Designing a minibinder for a bacterial HIT family protein

A protein surface made largely of loops poses an awkward chemical problem. Greasy side chains sit among charged ones and exposed backbone, so a binder must cover the nonpolar patches without stranding polar groups that were content in water. The target here, a HIT family protein from the Rhizobium/Agrobacterium group, offered such a site. The structures and binding outcomes below were all computed, and no experiment stands behind them.

Target sequence: MKFEQTIFRDDNPWFIGETRLSYLILNFDQSYLGRSILVPKNETPDLESLEEGAVGPLMLEVAQIGRHIKTEFKADRMNYASLGNVVAQLHWHLIPRYEDDLNWGAPPWPVREPRTPSDAERQSSIQRIRRVVALI

Starting 94-residue minibinder: GVKFFAPNLSDDADVFSAEHEGWSFIFVFDRQGLITVYFYELTPDPDAEIYKVQFNLPPGVDPEDYLEEALEKALEAKRSGRFKKAPNASARRR

In silico complex, binder last:
Amino acid sequence: MKFEQTIFRDDNPWFIGETRLSYLILNFDQSYLGRSILVPKNETPDLESLEEGAVGPLMLEVAQIGRHIKTEFKADRMNYASLGNVVAQLHWHLIPRYEDDLNWGAPPWPVREPRTPSDAERQSSIQRIRRVVALI
Amino acid sequence: GVKFFAPNLSDDADVFSAEHEGWSFIFVFDRQGLITVYFYELTPDPDAEIYKVQFNLPPGVDPEDYLEEALEKALEAKRSGRFKKAPNASARRR
């Protein structure tokens, strides 16, 4: 199962933008404010399938975007996860974590009820992340 | 027609979204056949209220094939006032 290409278009309300190597999508569940998905343009099933020279540049983008989200959304920590059990195309969850969350000491999953942003908050969050995406 | 987007979030659910007549709708299909539709007005107010309605996916129906019906059910609930308030992300962060 792969991401539908229609997801990576400007008319998708959740599409943030693209970097040299990646697409970014805002997650609809903003229980972790700024939570995003990074999808490598290189459509490979998992991390270990990447050619050796491709891993470093990709992970640098993950780190650069993660640093920006951490600062912009004032996270206490970032969690990075590449799972792929349902969508078997390589991607990362970029999840801001906050010490005052009830689940601070636990993984960010499962989420019992998502907290969706208002339209204004969705647009604001996308623009705040898009600023660094445009530079990469 | 209405465009549906599937941002597929690798959660316990299939998730789609659509914008229709000044509102946004987020369709969450859980693995047990429960559909939750979150909806909110497309407005510059960051504190705009988020609403939700729930109903069941008929047995044997794929989520993608039910999106237009789910939208129609959500619109009926919206028109009739048969919905609940939902958690808003902005109420939790500054």
């Amino acid at each position: 199962m792969k991401f539908e290409q229609t997801i990576f278009r400007d008319d998708n309300p959740w599409f943030i933008g693209e970097t040299r190597l990646s697409y970014l999508i805002l997650n609809f569940d903003q229980s972790y404010l700024g939570r995003s998905i990074l999808v490598p343009k290189n459509e490979t099933p998992d991390l270990e399938s990447l050619e050796e020279g491709a891993v470093g540049p990709l992970m640098l983008e993950v780190a650069q975007i993660g640093r920006h989200i951490k600062t912009e959304f004032k996270a206490d920590r970032m969690n990075y996860a590449s799972l792929g059990n349902v969508v078997a195309q390589l991607h990362w969850h970029l999840i801001p974590r906050y010490e005052d969350d009830l689940n601070w000491g636990a993984p960010p999953w499962p989420v019992r009820e998502p907290r969706t942003p208002s339209d204004a908050e969705r647009q604001s969050s996308i623009q705040r992340i898009r600023r660094v995406v445009a530079l990469i | 027609g209405v465009k549906f987007f599937a941002p597929n979030l690798s959660d316990d659910a299939d998730v789609f979204s659509a914008e229709h007549e000044g509102w946004s709708f987020i369709f969450v299909f859980d693995r047990q056949g429960l559909i939750t539709v979150y909806f909110y007005e497309l407005t510059p107010d960051p504190d705009a209220e988020i609403y939700k309605v729930q109903f069941n996916l008929p047995p044997g129906v794929d989520p993608e094939d039910y999106l237009e019906e789910a939208l129609e059910k959500a619109l009926e609930a919206k028109r009739s006032g048969r919905f609940k308030k939902a958690p808003n992300a902005s109420a939790r962060r500054r």

In each trial, a script made changes to the binder and the variant was compared with the incumbent, the best design up to that point.

Trial 1. Leucine 9 went to valine, tyrosine 38 to lysine, arginine 92 to tyrosine and arginine 93 to methionine. Leu9 had rested against the target's Asn27, Phe28 and Ile37, and Tyr38 against its Pro114 and Thr116. Arg92 grazed the target's Arg115, while Arg93 formed a salt bridge with its Asp101. The predicted interaction suffered badly. No reliable pose emerged, perhaps because nonpolar contact and a charge pair were disturbed together.

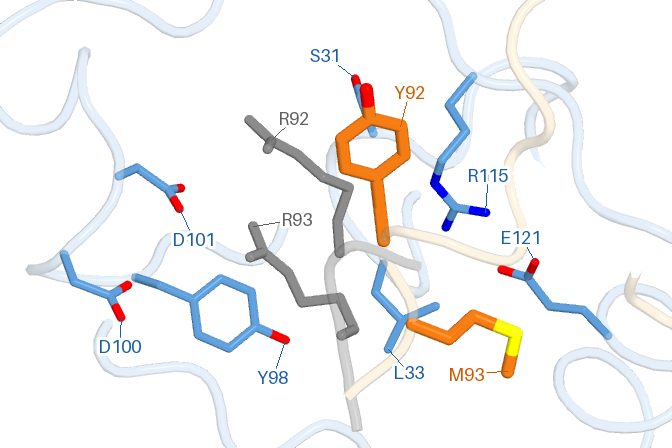
Arginine 92 to tyrosine and arginine 93 to methionine near the target's Tyr98, Asp101 and Arg115, with old side chains gray, new ones orange and target residues blue. The close-ups each come from a single predicted structure, whose polar contacts are dashed; a bond that most other predictions lack is treated as absent in the text.

Trial 2. Phenylalanine 5 became proline, and isoleucine 26 became leucine. Phe5 had lain along the target's Asp11, Asn12 and Pro13, and Ile26, on a binder strand, met its Trp14, Phe28 and Thr116. Predicted affinity decreased sharply. Leu26 kept those partners, but Pro5 only skimmed the target's Pro13, and the salt bridge from binder Lys3 to target Asp11 vanished. Losing the broad aromatic ring seemed the likelier cause.

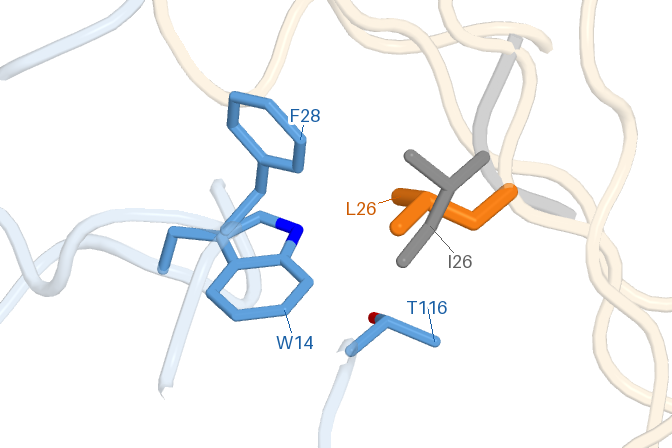
Isoleucine 26 to leucine beside the target's Trp14, Phe28 and Thr116.

Trial 3. The changes were phenylalanine 5 to methionine, tyrosine 38 to histidine, tyrosine 40 to phenylalanine and aspartate 45 to asparagine. Phe5 and Tyr38 had the partners described above, Tyr40 leaned on the target's Ser118 and Asp119, and Asp45 brushed its Ser118 and Ala120. Together they greatly weakened modelled binding. Phe40 and Asn45 preserved their contacts, but His38 lost the target's Pro114 and Met5 hardly reached its Asp11, suggesting that neither covered as much surface as before.

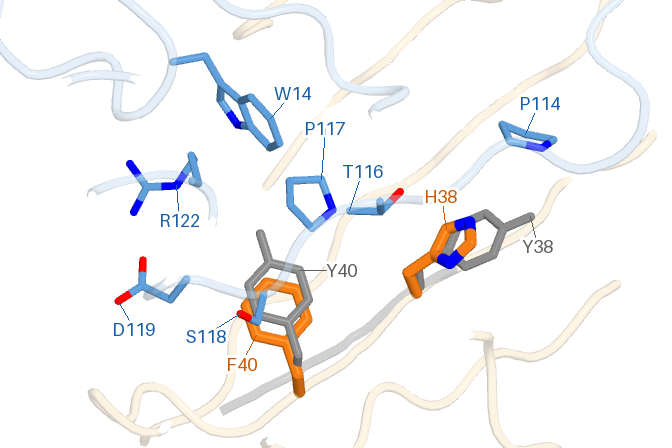
Tyrosine 38 to histidine and tyrosine 40 to phenylalanine along the target's Pro114, Thr116, Ser118 and Asp119.

Trial 4. Aspartate 11 went to phenylalanine, proline 44 to methionine, aspartate 45 to serine and lysine 52 to glycine. Lys52 had paired with the target's Glu113. The others made glancing contacts, Asp11 near the target's Val86 and Trp109, and Pro44 and Asp45 near its Ala120. Once these were introduced, the computed interaction weakened drastically. The complex could not be placed with confidence, although glycine would both remove a charge pair and tend to destabilize its strand.

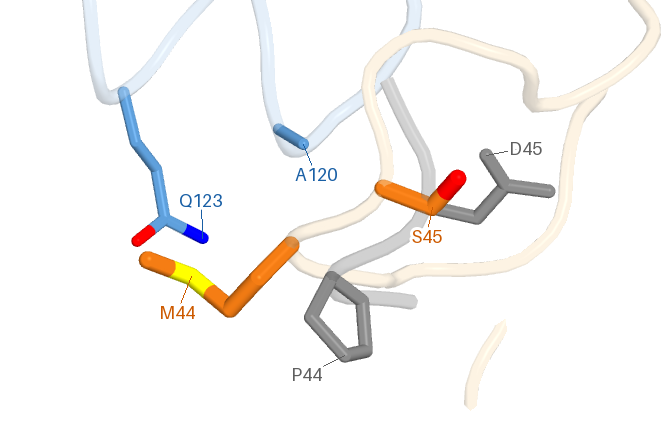
Proline 44 to methionine and aspartate 45 to serine near the target's Ala120 and Gln123, with the variant laid onto the earlier pose.

Trial 5. Leucine 9 became glutamine, and glutamate 41 became leucine. Leu9 had sat by the target's Phe28 and Ile37, while Glu41 just reached its Asp119. The modelled interaction suffered heavily, leaving no trustworthy pose. A polar amide may have been a poor fit among greasy neighbors, though the change at 41 could also have contributed.

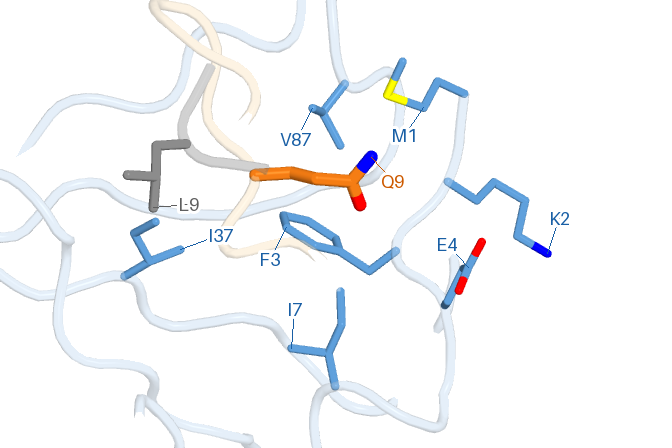
Leucine 9 to glutamine with the target's Phe3, Ile7, Ile37 and Val87.

Trial 6. Leucine 9 changed to threonine, and proline 44 to methionine. Leu9 had contacted the target's Asn27, Phe28 and Ile37, and Pro44 had grazed its Ala120. Expected affinity decreased relative to the incumbent. Thr9 gave up those neighbors for the target's Met1 and Val87, while Met44 reached its Ala120 and Gln123. Threonine was probably too short to stand in for leucine.

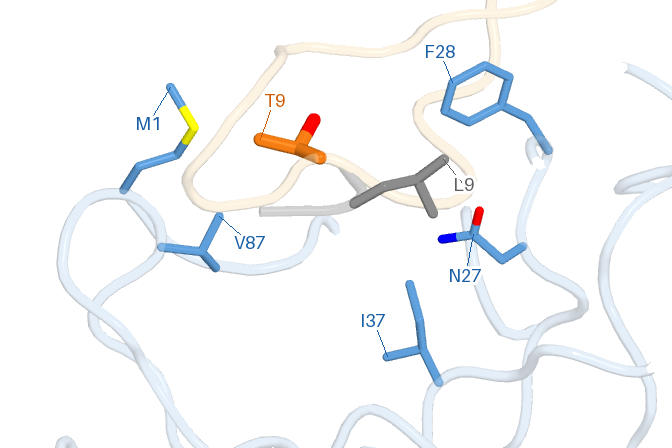
Leucine 9 to threonine among the target's Met1, Phe28, Ile37 and Val87.

Trial 7. Alanine 6 went to valine, tyrosine 40 to phenylalanine, leucine 42 to isoleucine and arginine 93 to glutamine. Ala6 had brushed the target's Ile7, and Tyr40 and Leu42 met its Asp119. Besides pairing with the target's Asp101, Arg93 had touched its Leu33 and Tyr98 and hydrogen-bonded to its Ser31 backbone. The predicted effect was to weaken binding. Val6 settled against the target's Ile7, and positions 40 and 42 kept their partners. The shorter, neutral Gln93 held nothing consistently, making it the leading suspect.

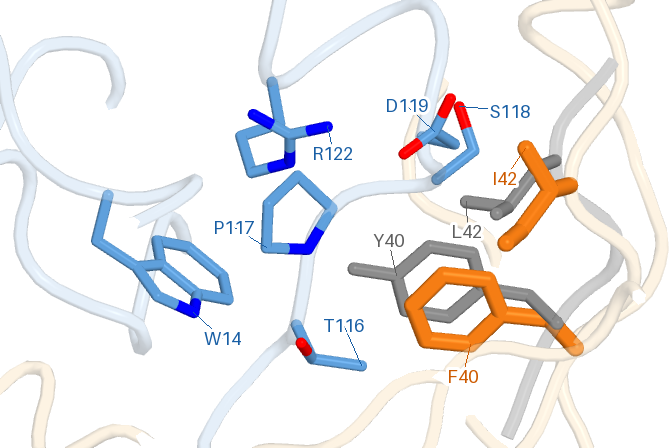
Tyrosine 40 to phenylalanine and leucine 42 to isoleucine by the target's Ser118 and Asp119.

Trial 8. Phenylalanine 5 became glutamine, and leucine 9 became alanine. These binder loop residues had covered the target's Asp11 to Pro13 stretch and its Phe28 and Ile37, respectively. With both changes in place, the modelled interaction weakened severely. The binder shifted, Gln5 found no lasting partner, and Ala9 only skimmed the target's Phe3 and Ile37. New hydrogen bonds elsewhere apparently could not repay the lost nonpolar bulk.

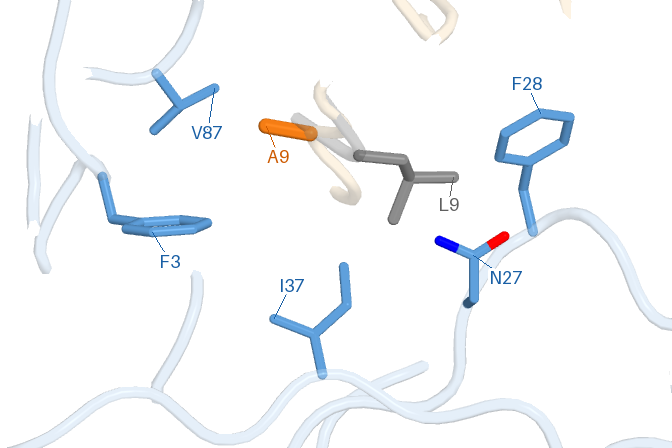
Leucine 9 to alanine with the target's Phe3, Phe28 and Ile37.

Trial 9. Phenylalanine 5 went to leucine, and tyrosine 40 to arginine. Their rings had lain against the target's Asp11 to Pro13 stretch and its Ser118 and Asp119, respectively. The predicted interaction suffered. Arg40 hydrogen-bonded to the target's Thr116 and Pro117 backbone, but Leu5 made only faint contact, and binder Ile26 left the target's Phe28. Greasiness alone seemed insufficient at position 5.

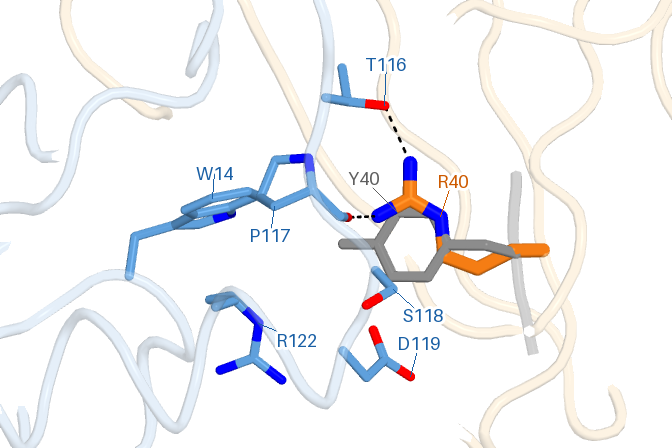
Tyrosine 40 to arginine beside the target's Thr116, Pro117, Ser118 and Asp119.

Trial 10. Serine 10 became aspartate, and alanine 13 became glutamine. Neither had held a consistent contact with the target. Predicted affinity increased, and this variant became the incumbent. Asp10 formed a salt bridge with the target's Arg35, and Gln13 brushed its Phe28. Binder Asn8 gained a hydrogen bond to the target's Asn27, and the Leu9 backbone one to its His91. The charge pair may have steadied this loop, though the two changes were not tested separately.

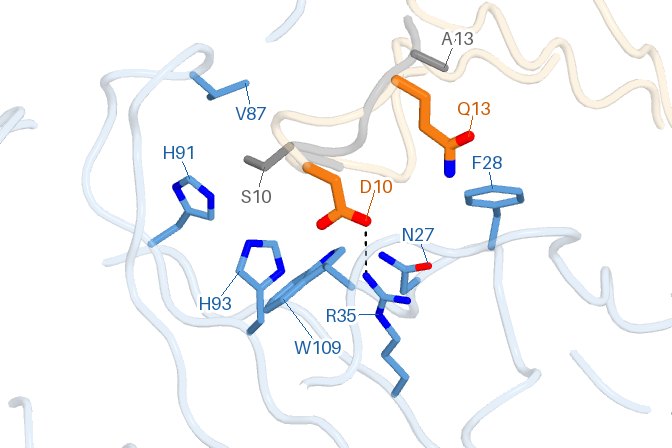
Serine 10 to aspartate and alanine 13 to glutamine near the target's Phe28, Arg35 and His91.

Trial 11. Phenylalanine 4 went to arginine, and arginine 92 to lysine. In the new incumbent, Phe4 grazed the target's Thr6 and Arg92 paired with its Asp101. These changes weakened computed binding greatly, and no dependable pose remained. Lysine keeps the charge but lacks arginine's forked hydrogen-bonding head, which may have mattered, as may placing a charge at position 4.

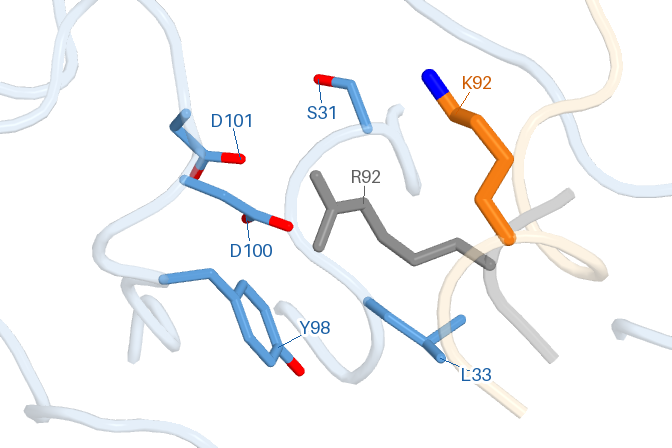
Arginine 92 to lysine near the target's Tyr98, Asp100 and Asp101.

Trial 12. Serine 17 became leucine, and leucine 42 became phenylalanine. Ser17, on a binder strand, had hydrogen-bonded to the target's Trp14, and Leu42 touched its Asp119. Once they were swapped, the predicted interaction weakened dramatically. No convincing complex formed. Both replacements were larger and leucine lacks a hydroxyl, so crowding or the missing bond were plausible causes.

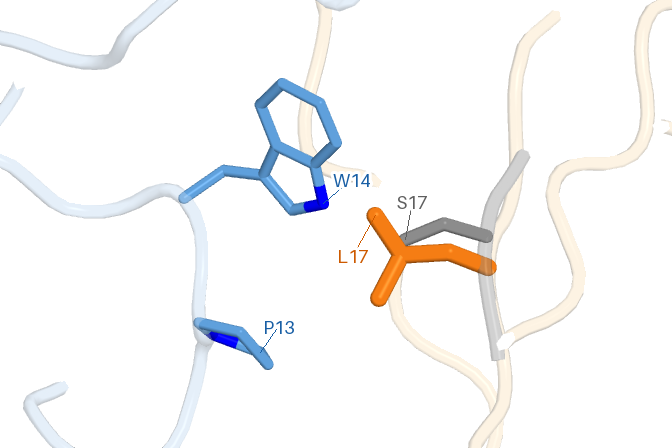
Serine 17 to leucine beside the target's Pro13 and Trp14.

Trial 13. Aspartate 10 went to serine, tyrosine 38 to phenylalanine, lysine 52 to histidine and arginine 94 to lysine. Asp10 and Lys52 had paired with the target's Arg35 and Glu113, Tyr38 met its Pro114 and Thr116, and Arg94 lay against its Lys74 and Tyr98. The modelled interaction suffered greatly. Both salt bridges disappeared, Phe38 lost the target's Pro114, and Lys94 had no stable partner. The hydrogen bonds gained in trial 10 also went, consistent with Asp10 having supported them.

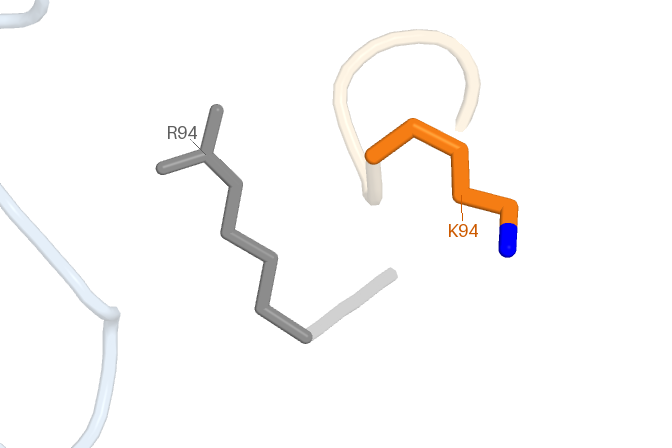
Arginine 94 to lysine, with the old binder laid onto the new pose and no target residue close enough to draw.

Trial 14. Phenylalanine 4 became methionine, and phenylalanine 5 became leucine. Phe4 had skimmed the target's Thr6, while Phe5 covered its Thr6, Asp11, Asn12 and Pro13. Expected affinity fell steeply, with no credible pose. Both replacements were still hydrophobic, hinting that flat aromatic shape mattered here.

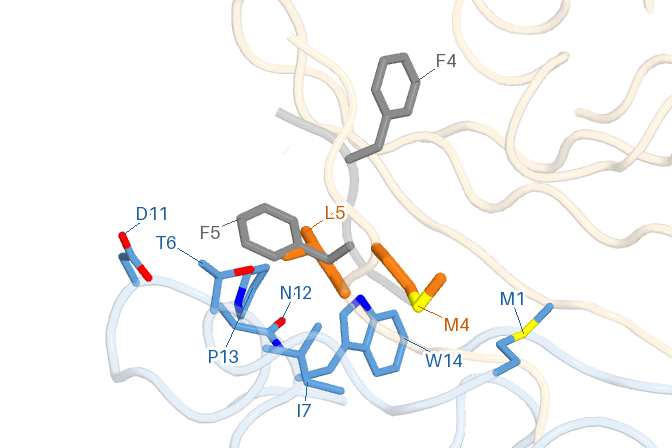
Phenylalanine 4 to methionine and phenylalanine 5 to leucine by the target's Thr6, Asp11, Asn12 and Pro13.

Trial 15. Alanine 6 went to leucine, and asparagine 88 to serine. Ala6 had been touching the target's Phe3, and Asn88 lightly met its Arg115. The effect was to strengthen predicted binding, and both changes were carried forward. Leu6 rested against the target's Thr6, while Ser88 stayed peripheral. Leucine may have covered more of the target's helix, but the contacts explained little.

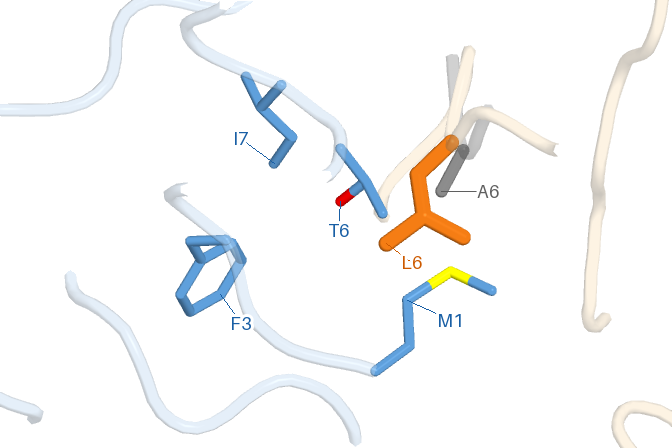
Alanine 6 to leucine beside the target's Phe3, Thr6 and Ile7.

Trial 16. Valine 15 became phenylalanine, and arginine 31 became leucine. Val15 had pressed against the target's Phe28, and Arg31 grazed its Val86. With these introduced, the computed interaction weakened sharply. Leu31 made no persistent contact. Phe15 still met the target's Phe28, but binder Pro7 and Asn8 lost their hold on it, as though the bigger ring had crowded them out.

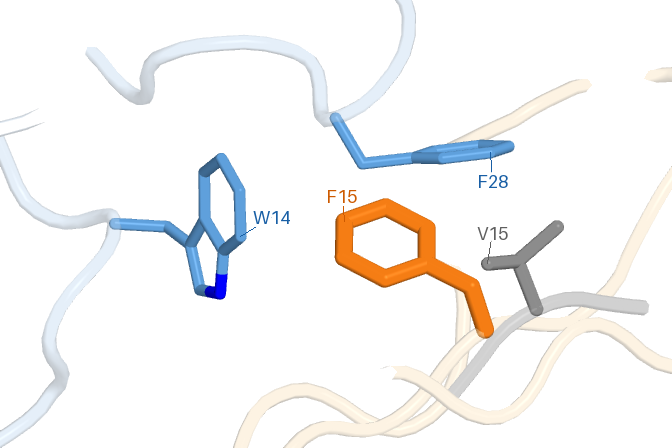
Valine 15 to phenylalanine next to the target's Trp14 and Phe28.

Trial 17. Proline 7 went to isoleucine, asparagine 8 to aspartate, isoleucine 26 to valine and alanine 91 to arginine. Pro7 and Ile26 had each contacted the target's Trp14 and Phe28, Asn8 hydrogen-bonded to its Asn27, and Ala91 had no regular partner. The predicted interaction benefited, and all four changes were kept. Ile7 retained the target's Trp14, Val26 its Phe28 and Asp8 its Asn27, while Arg91 stayed free. Binder Phe4 and Phe16 gained the target's Phe3, and binder Asp11 bonded to its Val87 backbone, although Asp10 lost its salt bridge. Removing proline may have let the loop reseat, but no single change could be credited.

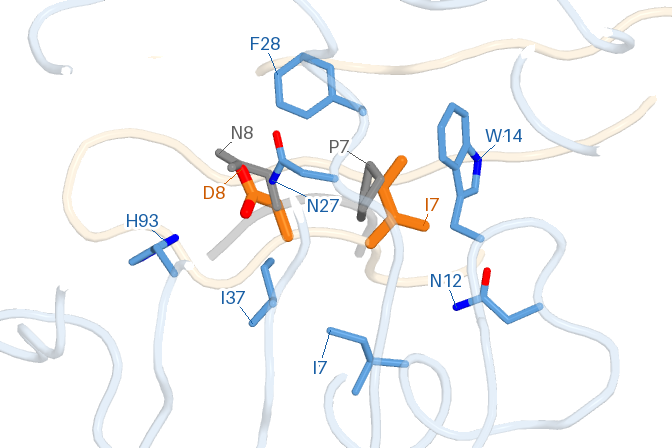
Proline 7 to isoleucine and asparagine 8 to aspartate near the target's Trp14, Asn27 and Phe28.

That variant, combining the changes from trials 10, 15 and 17, was the best overall. It was predicted to bind far better than the start, through a confidently modelled interface.

Final sequence: GVKFFLIDLDDDQDVFSAEHEGWSFVFVFDRQGLITVYFYELTPDPDAEIYKVQFNLPPGVDPEDYLEEALEKALEAKRSGRFKKAPSASRRRR

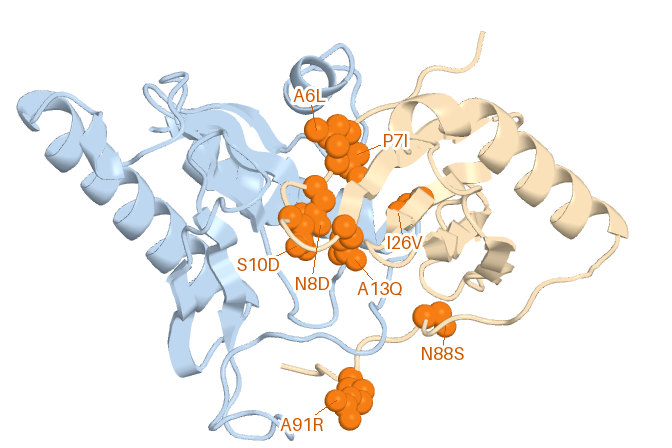
The final complex, with the target pale blue, the binder pale orange and side chains that differ from the start as orange spheres.

Because changes always came in groups, the lessons about single positions are inferences. The predictions favored a binder whose N-terminal loop combined nonpolar bulk with well-placed polar groups. Phe5 lay over the target's Asp11 to Pro13, and Leu9 ended against its Ile7, Val87 and His91. Binder Phe4, Leu6 and Phe16 gathered around the target's Phe3, Ile7 of the binder met its Trp14, and compact valines at 15, 26 and 28 met its Phe28. Binder Asp8 bonded to the target's Asn27, and binder Asp11 to its backbone from Gly84 to Val87. Aspartate at 10 accompanied a gain, though its salt bridge did not last.

Elsewhere, the predictions favored tyrosines at 38 and 40 along the target's Pro114 to Asp119 loop, and positive side chains facing its acids: binder Lys3 with Asp11, Lys52 with Glu113, Arg92 with Asp101 and Arg94 with Asp100. They disfavored variants that replaced Phe5 or Leu9, enlarged positions 15 or 17, or gave up Lys52 or the arginines at 92 to 94, even when the substitution looked conservative.